Side-chain requirements for a minibinder against a molybdopterin-guanine dinucleotide biosynthesis protein

The site on this target, a molybdopterin-guanine dinucleotide biosynthesis protein from Tissierellia, poses a mixed chemical problem. Leucine and phenylalanine side chains lie among acidic loops and a few basic residues, so a binder that covers the nonpolar surface also meets charged groups that are costly to shield from water. All structures and changes in binding described here come from computation, not experiment.

Target sequence: MNISAIVMASGFSKRMGDNKLKLEVKGKRMFEYTVDLLDSLDFSEKILITNDEDIKKYAEGKLKVYDNEKADIGKSESIRIGVENSGNVDGYMFFVCDQPFVSEETVRKIVDKFYQDELITFPMYGKKRGAPMIFPKFFKDRLLSLKEDEGGVVLINEENSQKVDIESEMEHIDIDTREQYEKIR

Starting binder sequence: MSEMEELIRNYLEAERFLIAVLERVRASGSGSVSDDDAREIRFDLVTMDRLLVRMREYLERQARGEN

This is the structural model for those sequences.
Amino acid sequence: MNISAIVMASGFSKRMGDNKLKLEVKGKRMFEYTVDLLDSLDFSEKILITNDEDIKKYAEGKLKVYDNEKADIGKSESIRIGVENSGNVDGYMFFVCDQPFVSEETVRKIVDKFYQDELITFPMYGKKRGAPMIFPKFFKDRLLSLKEDEGGVVLINEENSQKVDIESEMEHIDIDTREQYEKIR
Amino acid sequence: MSEMEELIRNYLEAERFLIAVLERVRASGSGSVSDDDAREIRFDLVTMDRLLVRMREYLERQARGEN
């Protein structure tokens, strides 16, 4: 797949113990699910953006790792680093670690849909949009123009995008709060 | 923002990007369009076509009193 897979894991934390991505979920740390998923797939570029040393050590030899020295600016800086360090690809596919149960089958469905019309492509888990999302290569400058905590979603509208229906509620689970984590740990 | 206002804004944005890529093609002086430019042109054309369809549908609904 001539796609750059970019994992955004550069949350700012004032304490090492506060990185939720290192919490165990069903026997693995949350971030390991996404790293292992990408390691198993044939993306032409596999990029991880994180400042966490434990995450870097785990990803060594699996993904290309970059620091985000400006993580406190917001999500746009991670996007910029991922896009700038991508080679000549057909698109940029953005992954998160707090949606750990995304399947290889789902990733392949999204990539297959993307190559039909090369529109912005994202999964729908019922009525909810989730990760991962693909942006065509010519969106490079638009992705680089994002500011502060803006994500790629600000670039999406109904006419420039296409949806992939995913029936699995498990794959949609995103772990944003301690309460959500306690429900699935 | 109304549905038509949003459609117009999105159309004008897509048109701006299309014009920019068409100017690059013209300025190149090449007898052919590069693969990258062709993909961007196709994207902008698809987007604009979908916007035009939705504008026509909006106006049809308005004429029927359904908006």

The 67-residue binder meets the site mainly through its second helix, from D36 to R54, with a further contact from F17 in its first helix. Each trial makes one mutation in the parent, the best design up to that point, and is compared with it.

1. R39->M changes a residue in the binder's second helix that forms salt bridges with target D90 and E118 while lying near the like charge of target K137. Computed binding goes down, and the parent keeps R39. Methionine rests against target E118 and F138. Elsewhere, binder E40 and D44 pair with target R142, and binder V46 loses its packing against target L119. The arginine's salt bridges seem to be worth more than relief from the nearby positive charge.

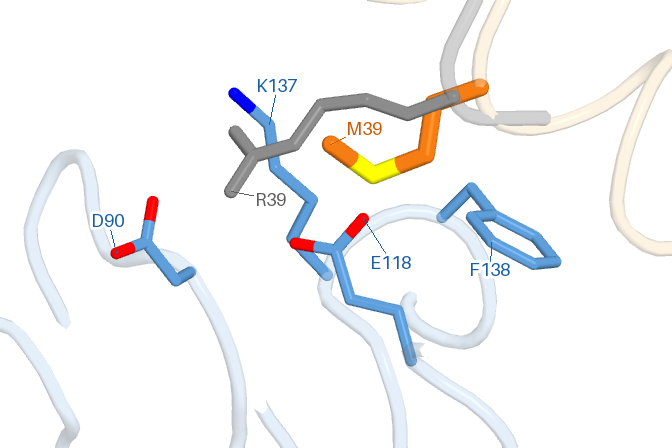
R39->M, with the old side chain in gray, the new one in orange, and target D90, E118, K137 and F138 in blue. The close-ups each come from a single predicted structure, whose polar contacts are dashed; the text goes by what most predictions agree on, which may be fewer bonds.

2. T47->V replaces a hydroxyl with a methyl group where the second helix lies against target loop residues E159 and N160. The mutation is predicted to strengthen binding and is carried forward. Valine touches the same residues, while binder D36 stops packing against target K137. A nonpolar group of similar shape may be cheaper to bury here, since the threonine shows no hydrogen bond to the target.

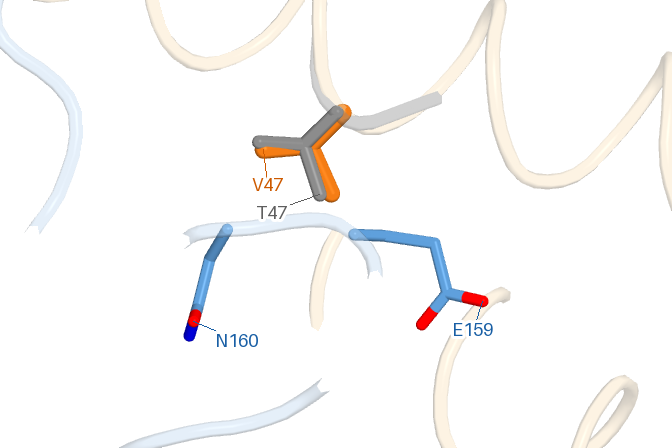
T47->V beside target E159 and N160.

3. R9->A removes a long, positively charged side chain from the first helix, at a position with no lasting target contact. Computed binding is about the same, so R9 stays. Alanine makes no steady contact either, which suggests that this charge matters little to the interface.

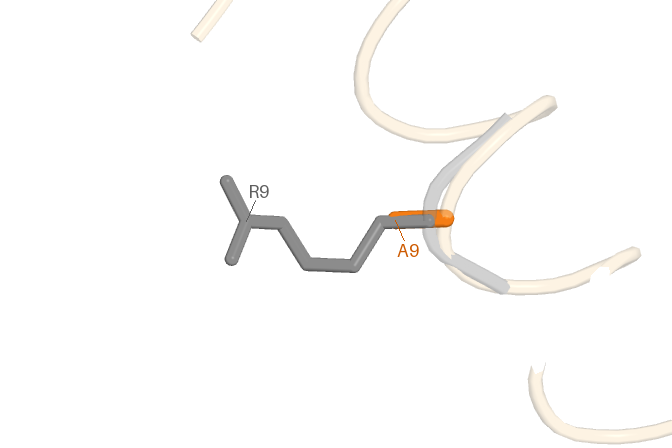
R9->A, with no target residue near enough to draw.

4. S34->P puts a conformationally restricted residue in a binder loop, where the serine does not engage the target. By the model, the variant is about as likely to bind as the parent, and it is not adopted. Proline also stays clear of the target. Binder D36 regains its packing against target K137, without evident benefit.

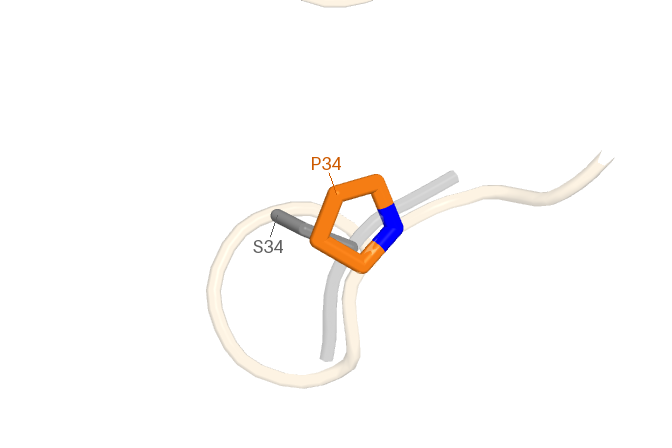
S34->P, with no target residue in drawing range.

5. E13->D shortens an acidic side chain in the first helix that has no regular partner on the target. The mutation is expected neither to help nor to hurt, and E13 remains. Aspartate keeps the charge and likewise finds no steady partner, so the interface probably changes little.

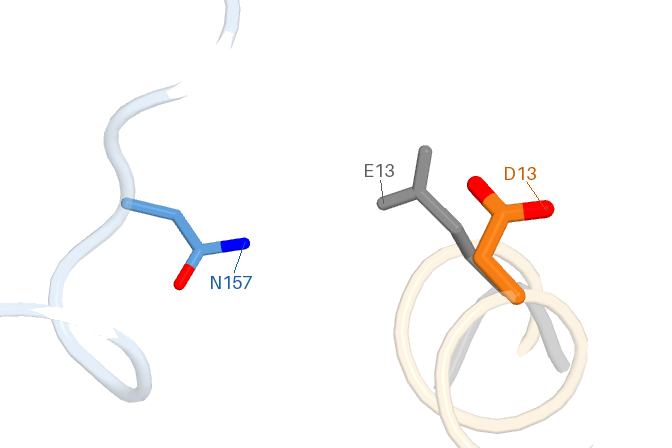
E13->D, shown with target N157.

6. E40->Y exchanges an acid for an aromatic ring where the second helix leans on target F138. It is predicted to weaken binding, and the parent is retained. Tyrosine still touches F138, so the contacts alone do not explain the loss. One possibility is that a negative charge suits the neighborhood of target K137 and R142, even without a steady salt bridge.

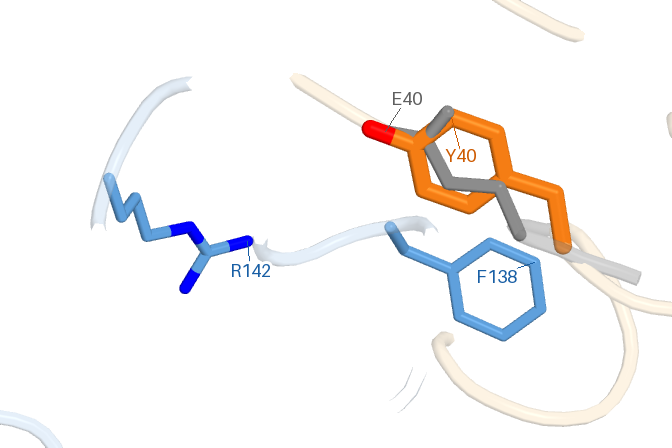
E40->Y with target F138 and R142.

7. V46->I adds one carbon to a second-helix side chain that only grazes target L119 in the parent. Computed binding goes up, and I46 joins V47 in the new parent. Isoleucine packs against both L119 and D117 of the target. Its extra reach probably fills space that valine leaves open, while keeping the same branched, nonpolar character.

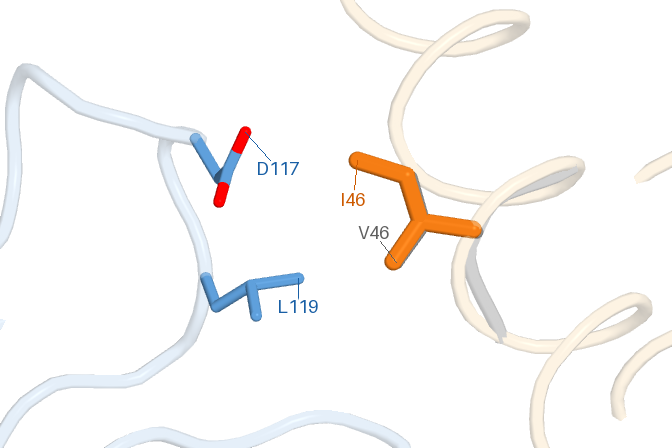
V46->I beside target D117 and L119.

8. F17->Y adds a hydroxyl to the first-helix ring that lies against target R142. Predicted binding is essentially unchanged, and F17 is kept. Tyrosine makes the same contact. Either ring can offer a flat face to an arginine, and the hydroxyl gains no steady hydrogen bond to the target.

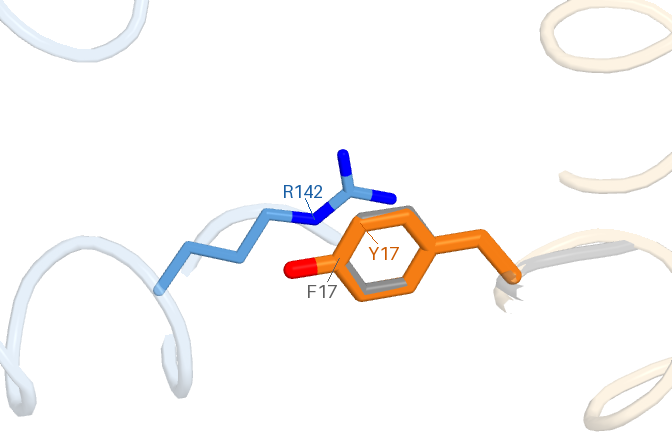
F17->Y next to target R142.

9. S32->T adds a methyl group to a binder loop residue with no persistent target contact. Computed binding holds roughly level, so the parent stands. Threonine also remains outside the interface, and the loop appears to tolerate the branch.

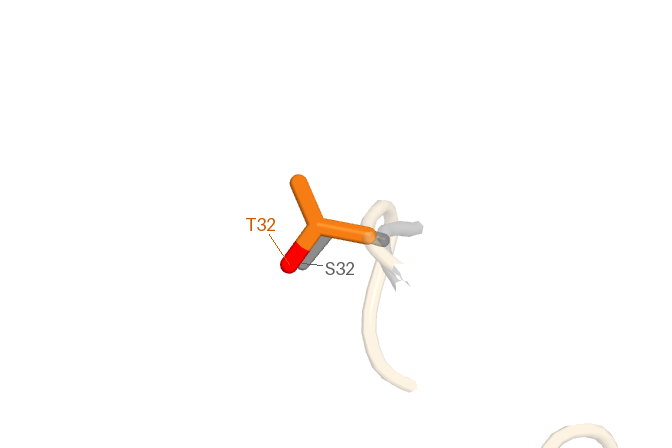
S32->T, with no target residue close enough to show.

10. F43->K puts a flexible, charged side chain in place of a second-helix ring that nestles among target L119, F138, F139 and N160. The variant is less likely to bind, by the model, and is set aside. Lysine reaches L119 and F138 but not F139 or N160, and binder I46 loses contact with target L119. New interactions of binder N10 with target N157, and of binder E13 with target R142, do not compensate. The likely cost is poorer filling of a hydrophobic patch, together with a charge placed against it.

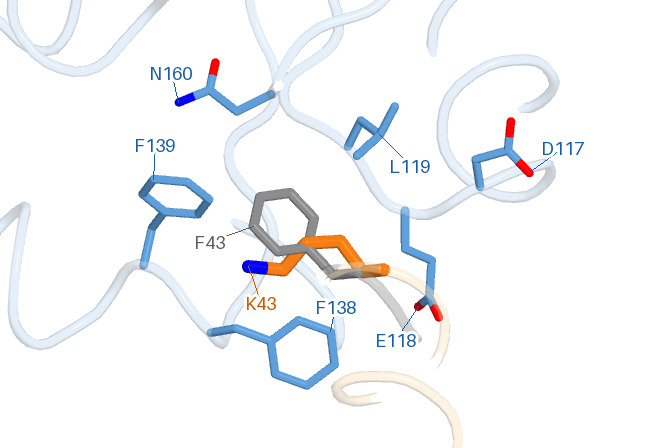
F43->K among target D117, E118, L119, F138, F139 and N160.

11. R39->A truncates the binder arginine that packs against target D90, pairs with D90 and E118, and lies near K137. The mutation is expected to hurt, and R39 stays. Alanine only brushes target E118 and F138. Both a long and a short neutral replacement fall behind arginine, which points to the salt bridges as its main contribution.

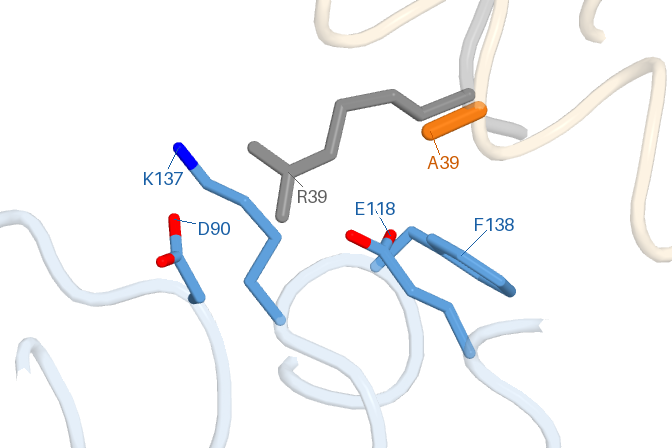
R39->A with target D90, E118, K137 and F138.

12. L51->A trims a second-helix leucine that rests on target E159. By the model, this design is more likely to bind, and it becomes the parent. Alanine has only a glancing contact with E159. Binder N10 now packs against target N157 and hydrogen-bonds to it, while binder R54 trades its salt bridge with target E158 for a hydrogen bond to that residue's backbone. Removing nonpolar bulk beside an acid may let the binder settle better against this loop.

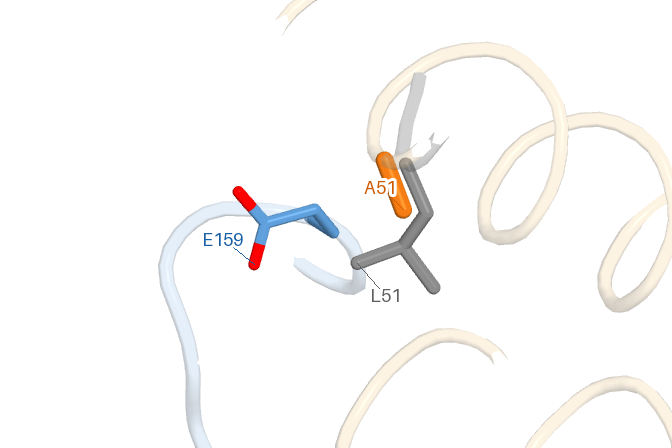
L51->A beside target E159.

13. E40->Y is tried again in a parent that now includes I46 and A51, with the glutamate still against target F138. Computed binding goes down, and E40 is retained. Tyrosine keeps the F138 contact, binder E13 gains a salt bridge with target R142, and binder D36 loses its packing against target K137. The same result in two backgrounds suggests a local preference, possibly for the negative charge.

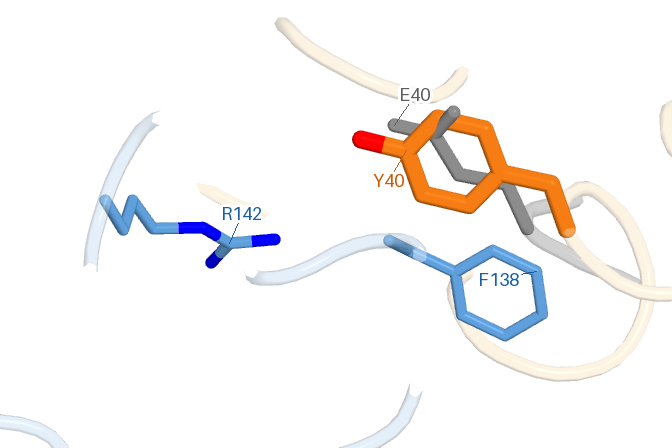
E40->Y, drawn with target F138 and R142.

14. F17->Y is also repeated in the current parent, where the phenylalanine still touches target R142. The mutation is predicted to leave binding about where it is, and it is not carried forward. Tyrosine preserves the contact, and binder D44 gains a salt bridge with R142 that brings no clear advantage. The two rings appear interchangeable here.

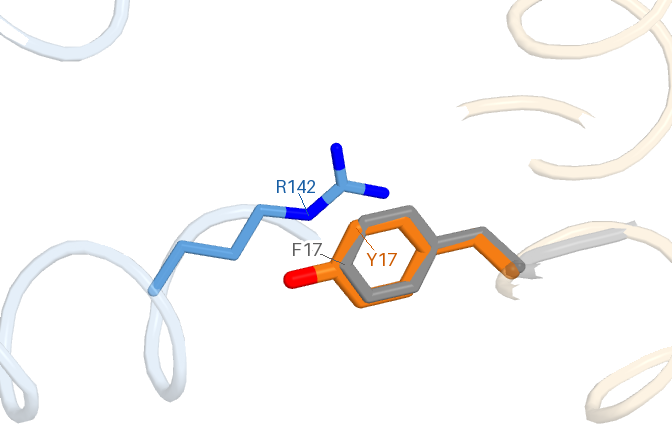
F17->Y, drawn with target R142.

15. D35->E lengthens an acidic side chain at the start of the second helix that has no steady hold on the target. Computed binding scarcely moves, and D35 remains. Glutamate finds no partner either. Binder R54 stops packing against target E158, apparently at little cost.

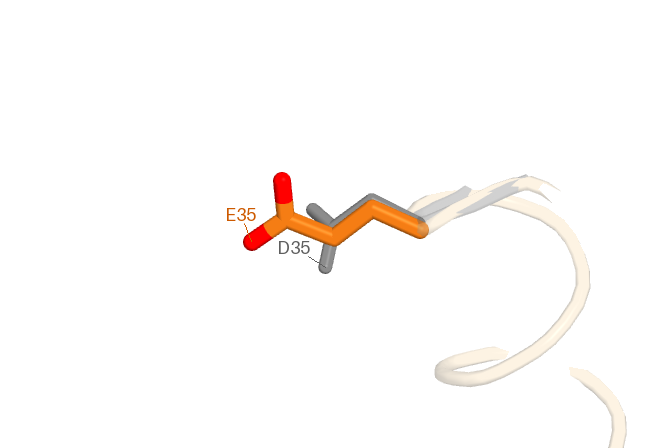
D35->E, with no target residue near enough to appear.

16. E40->R reverses the charge of the binder residue that leans on target F138. The mutation is predicted to weaken binding and is dropped. Arginine still touches F138, but binder F17 and D36 lose their packing against target R142 and K137, respectively. Binder E13 gains a salt bridge with target R142, and binder R42 a hydrogen bond to the backbone of target Q116. Tyrosine and arginine both remove the acid and add bulk, so either charge or crowding could explain the results at this position.

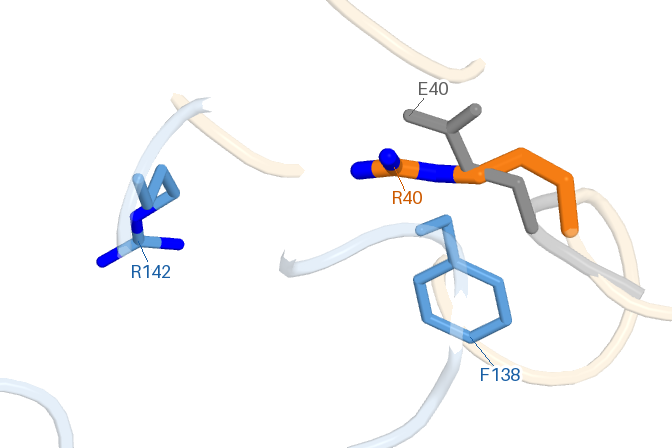
E40->R with target F138 and R142.

17. V53->T introduces a hydroxyl at a second-helix position with no sustained target contact. It is expected to make little difference, and the parent keeps V53. Threonine also stays out of the interface. The same pair of residues differs in outcome at binder position 47, probably because that side chain lies against the target.

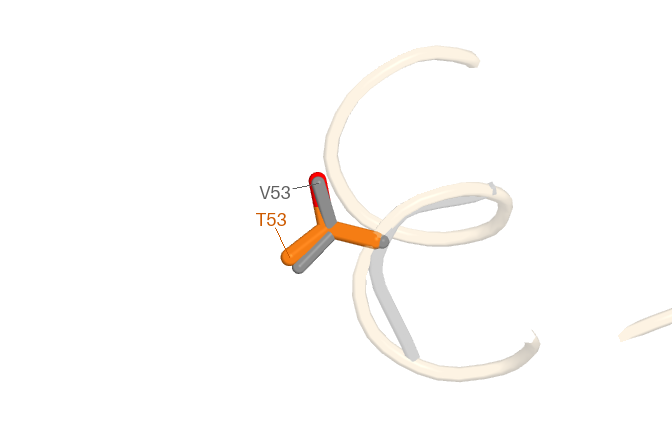
V53->T, with no target residue close enough to draw.

18. R50->Y replaces a second-helix arginine that lies along target E159 and hydrogen-bonds to the backbone of E159 and S161. Computed binding goes down sharply, and R50 is kept. Tyrosine still packs against E159 but makes neither hydrogen bond. Binder I46 also loses target D117, and binder R54 loses its bond to the backbone of target E158, although binder R39 is no longer close to target K137. The arginine's guanidinium group can donate to several backbone carbonyls at once, and it probably anchors this loop in a way that tyrosine cannot.

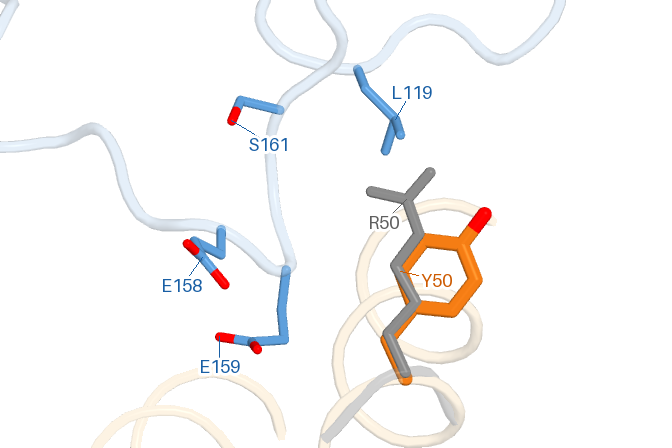
R50->Y among target L119, E158, E159 and S161.

The best design overall is the one from trial 12, carrying T47->V, V46->I and L51->A. By the model, it is far more likely to bind than the starting design, and its interface is predicted with confidence.

Final binder sequence: MSEMEELIRNYLEAERFLIAVLERVRASGSGSVSDDDAREIRFDLIVMDRALVRMREYLERQARGEN

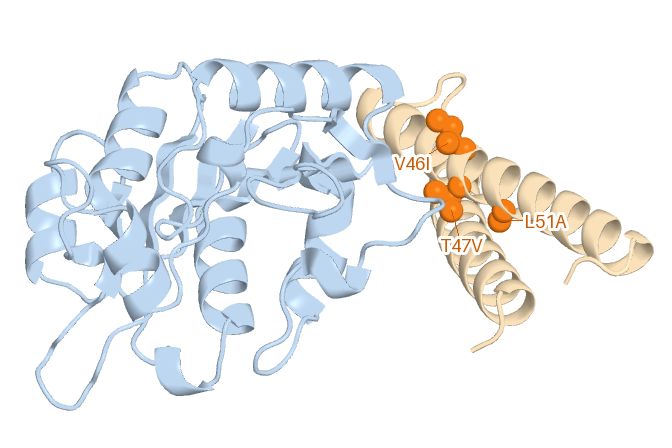
The whole final complex, with the target in pale blue, the binder in pale orange, and the side chains that differ from the start as orange spheres.

The predictions favor a helix with a closely fitted nonpolar center. Binder position 43 suits a large hydrophobic ring that covers target L119, F138 and F139. Beside it, isoleucine at 46 reaches target D117 and L119, and valine is preferred to threonine at 47, against target E159 and N160. At position 51, next to target E159, a small side chain is preferred to leucine.

Around that center, the predictions favor arginine at binder position 50, to hydrogen-bond to the backbone of target E159 and S161, and at 39, to pair with target D90 and E118. Glutamate is the best of the residues tried at 40, and either phenylalanine or tyrosine serves at 17, against target R142. In the final model, binder R42 also pairs with target D117, binder D36 pairs with target K137, and binder L7, N10 and R54 engage the target loop from N157 to E159, although no trial mutates these positions.

The changes predicted to hurt, and so to avoid, are lysine in the hydrophobic center, a nonpolar replacement at 39, tyrosine or arginine at 40, and above all the loss of the backbone hydrogen bonds at 50. The mutations tried away from the interface, at binder positions 9, 13, 32, 34, 35 and 53, leave computed binding about the same.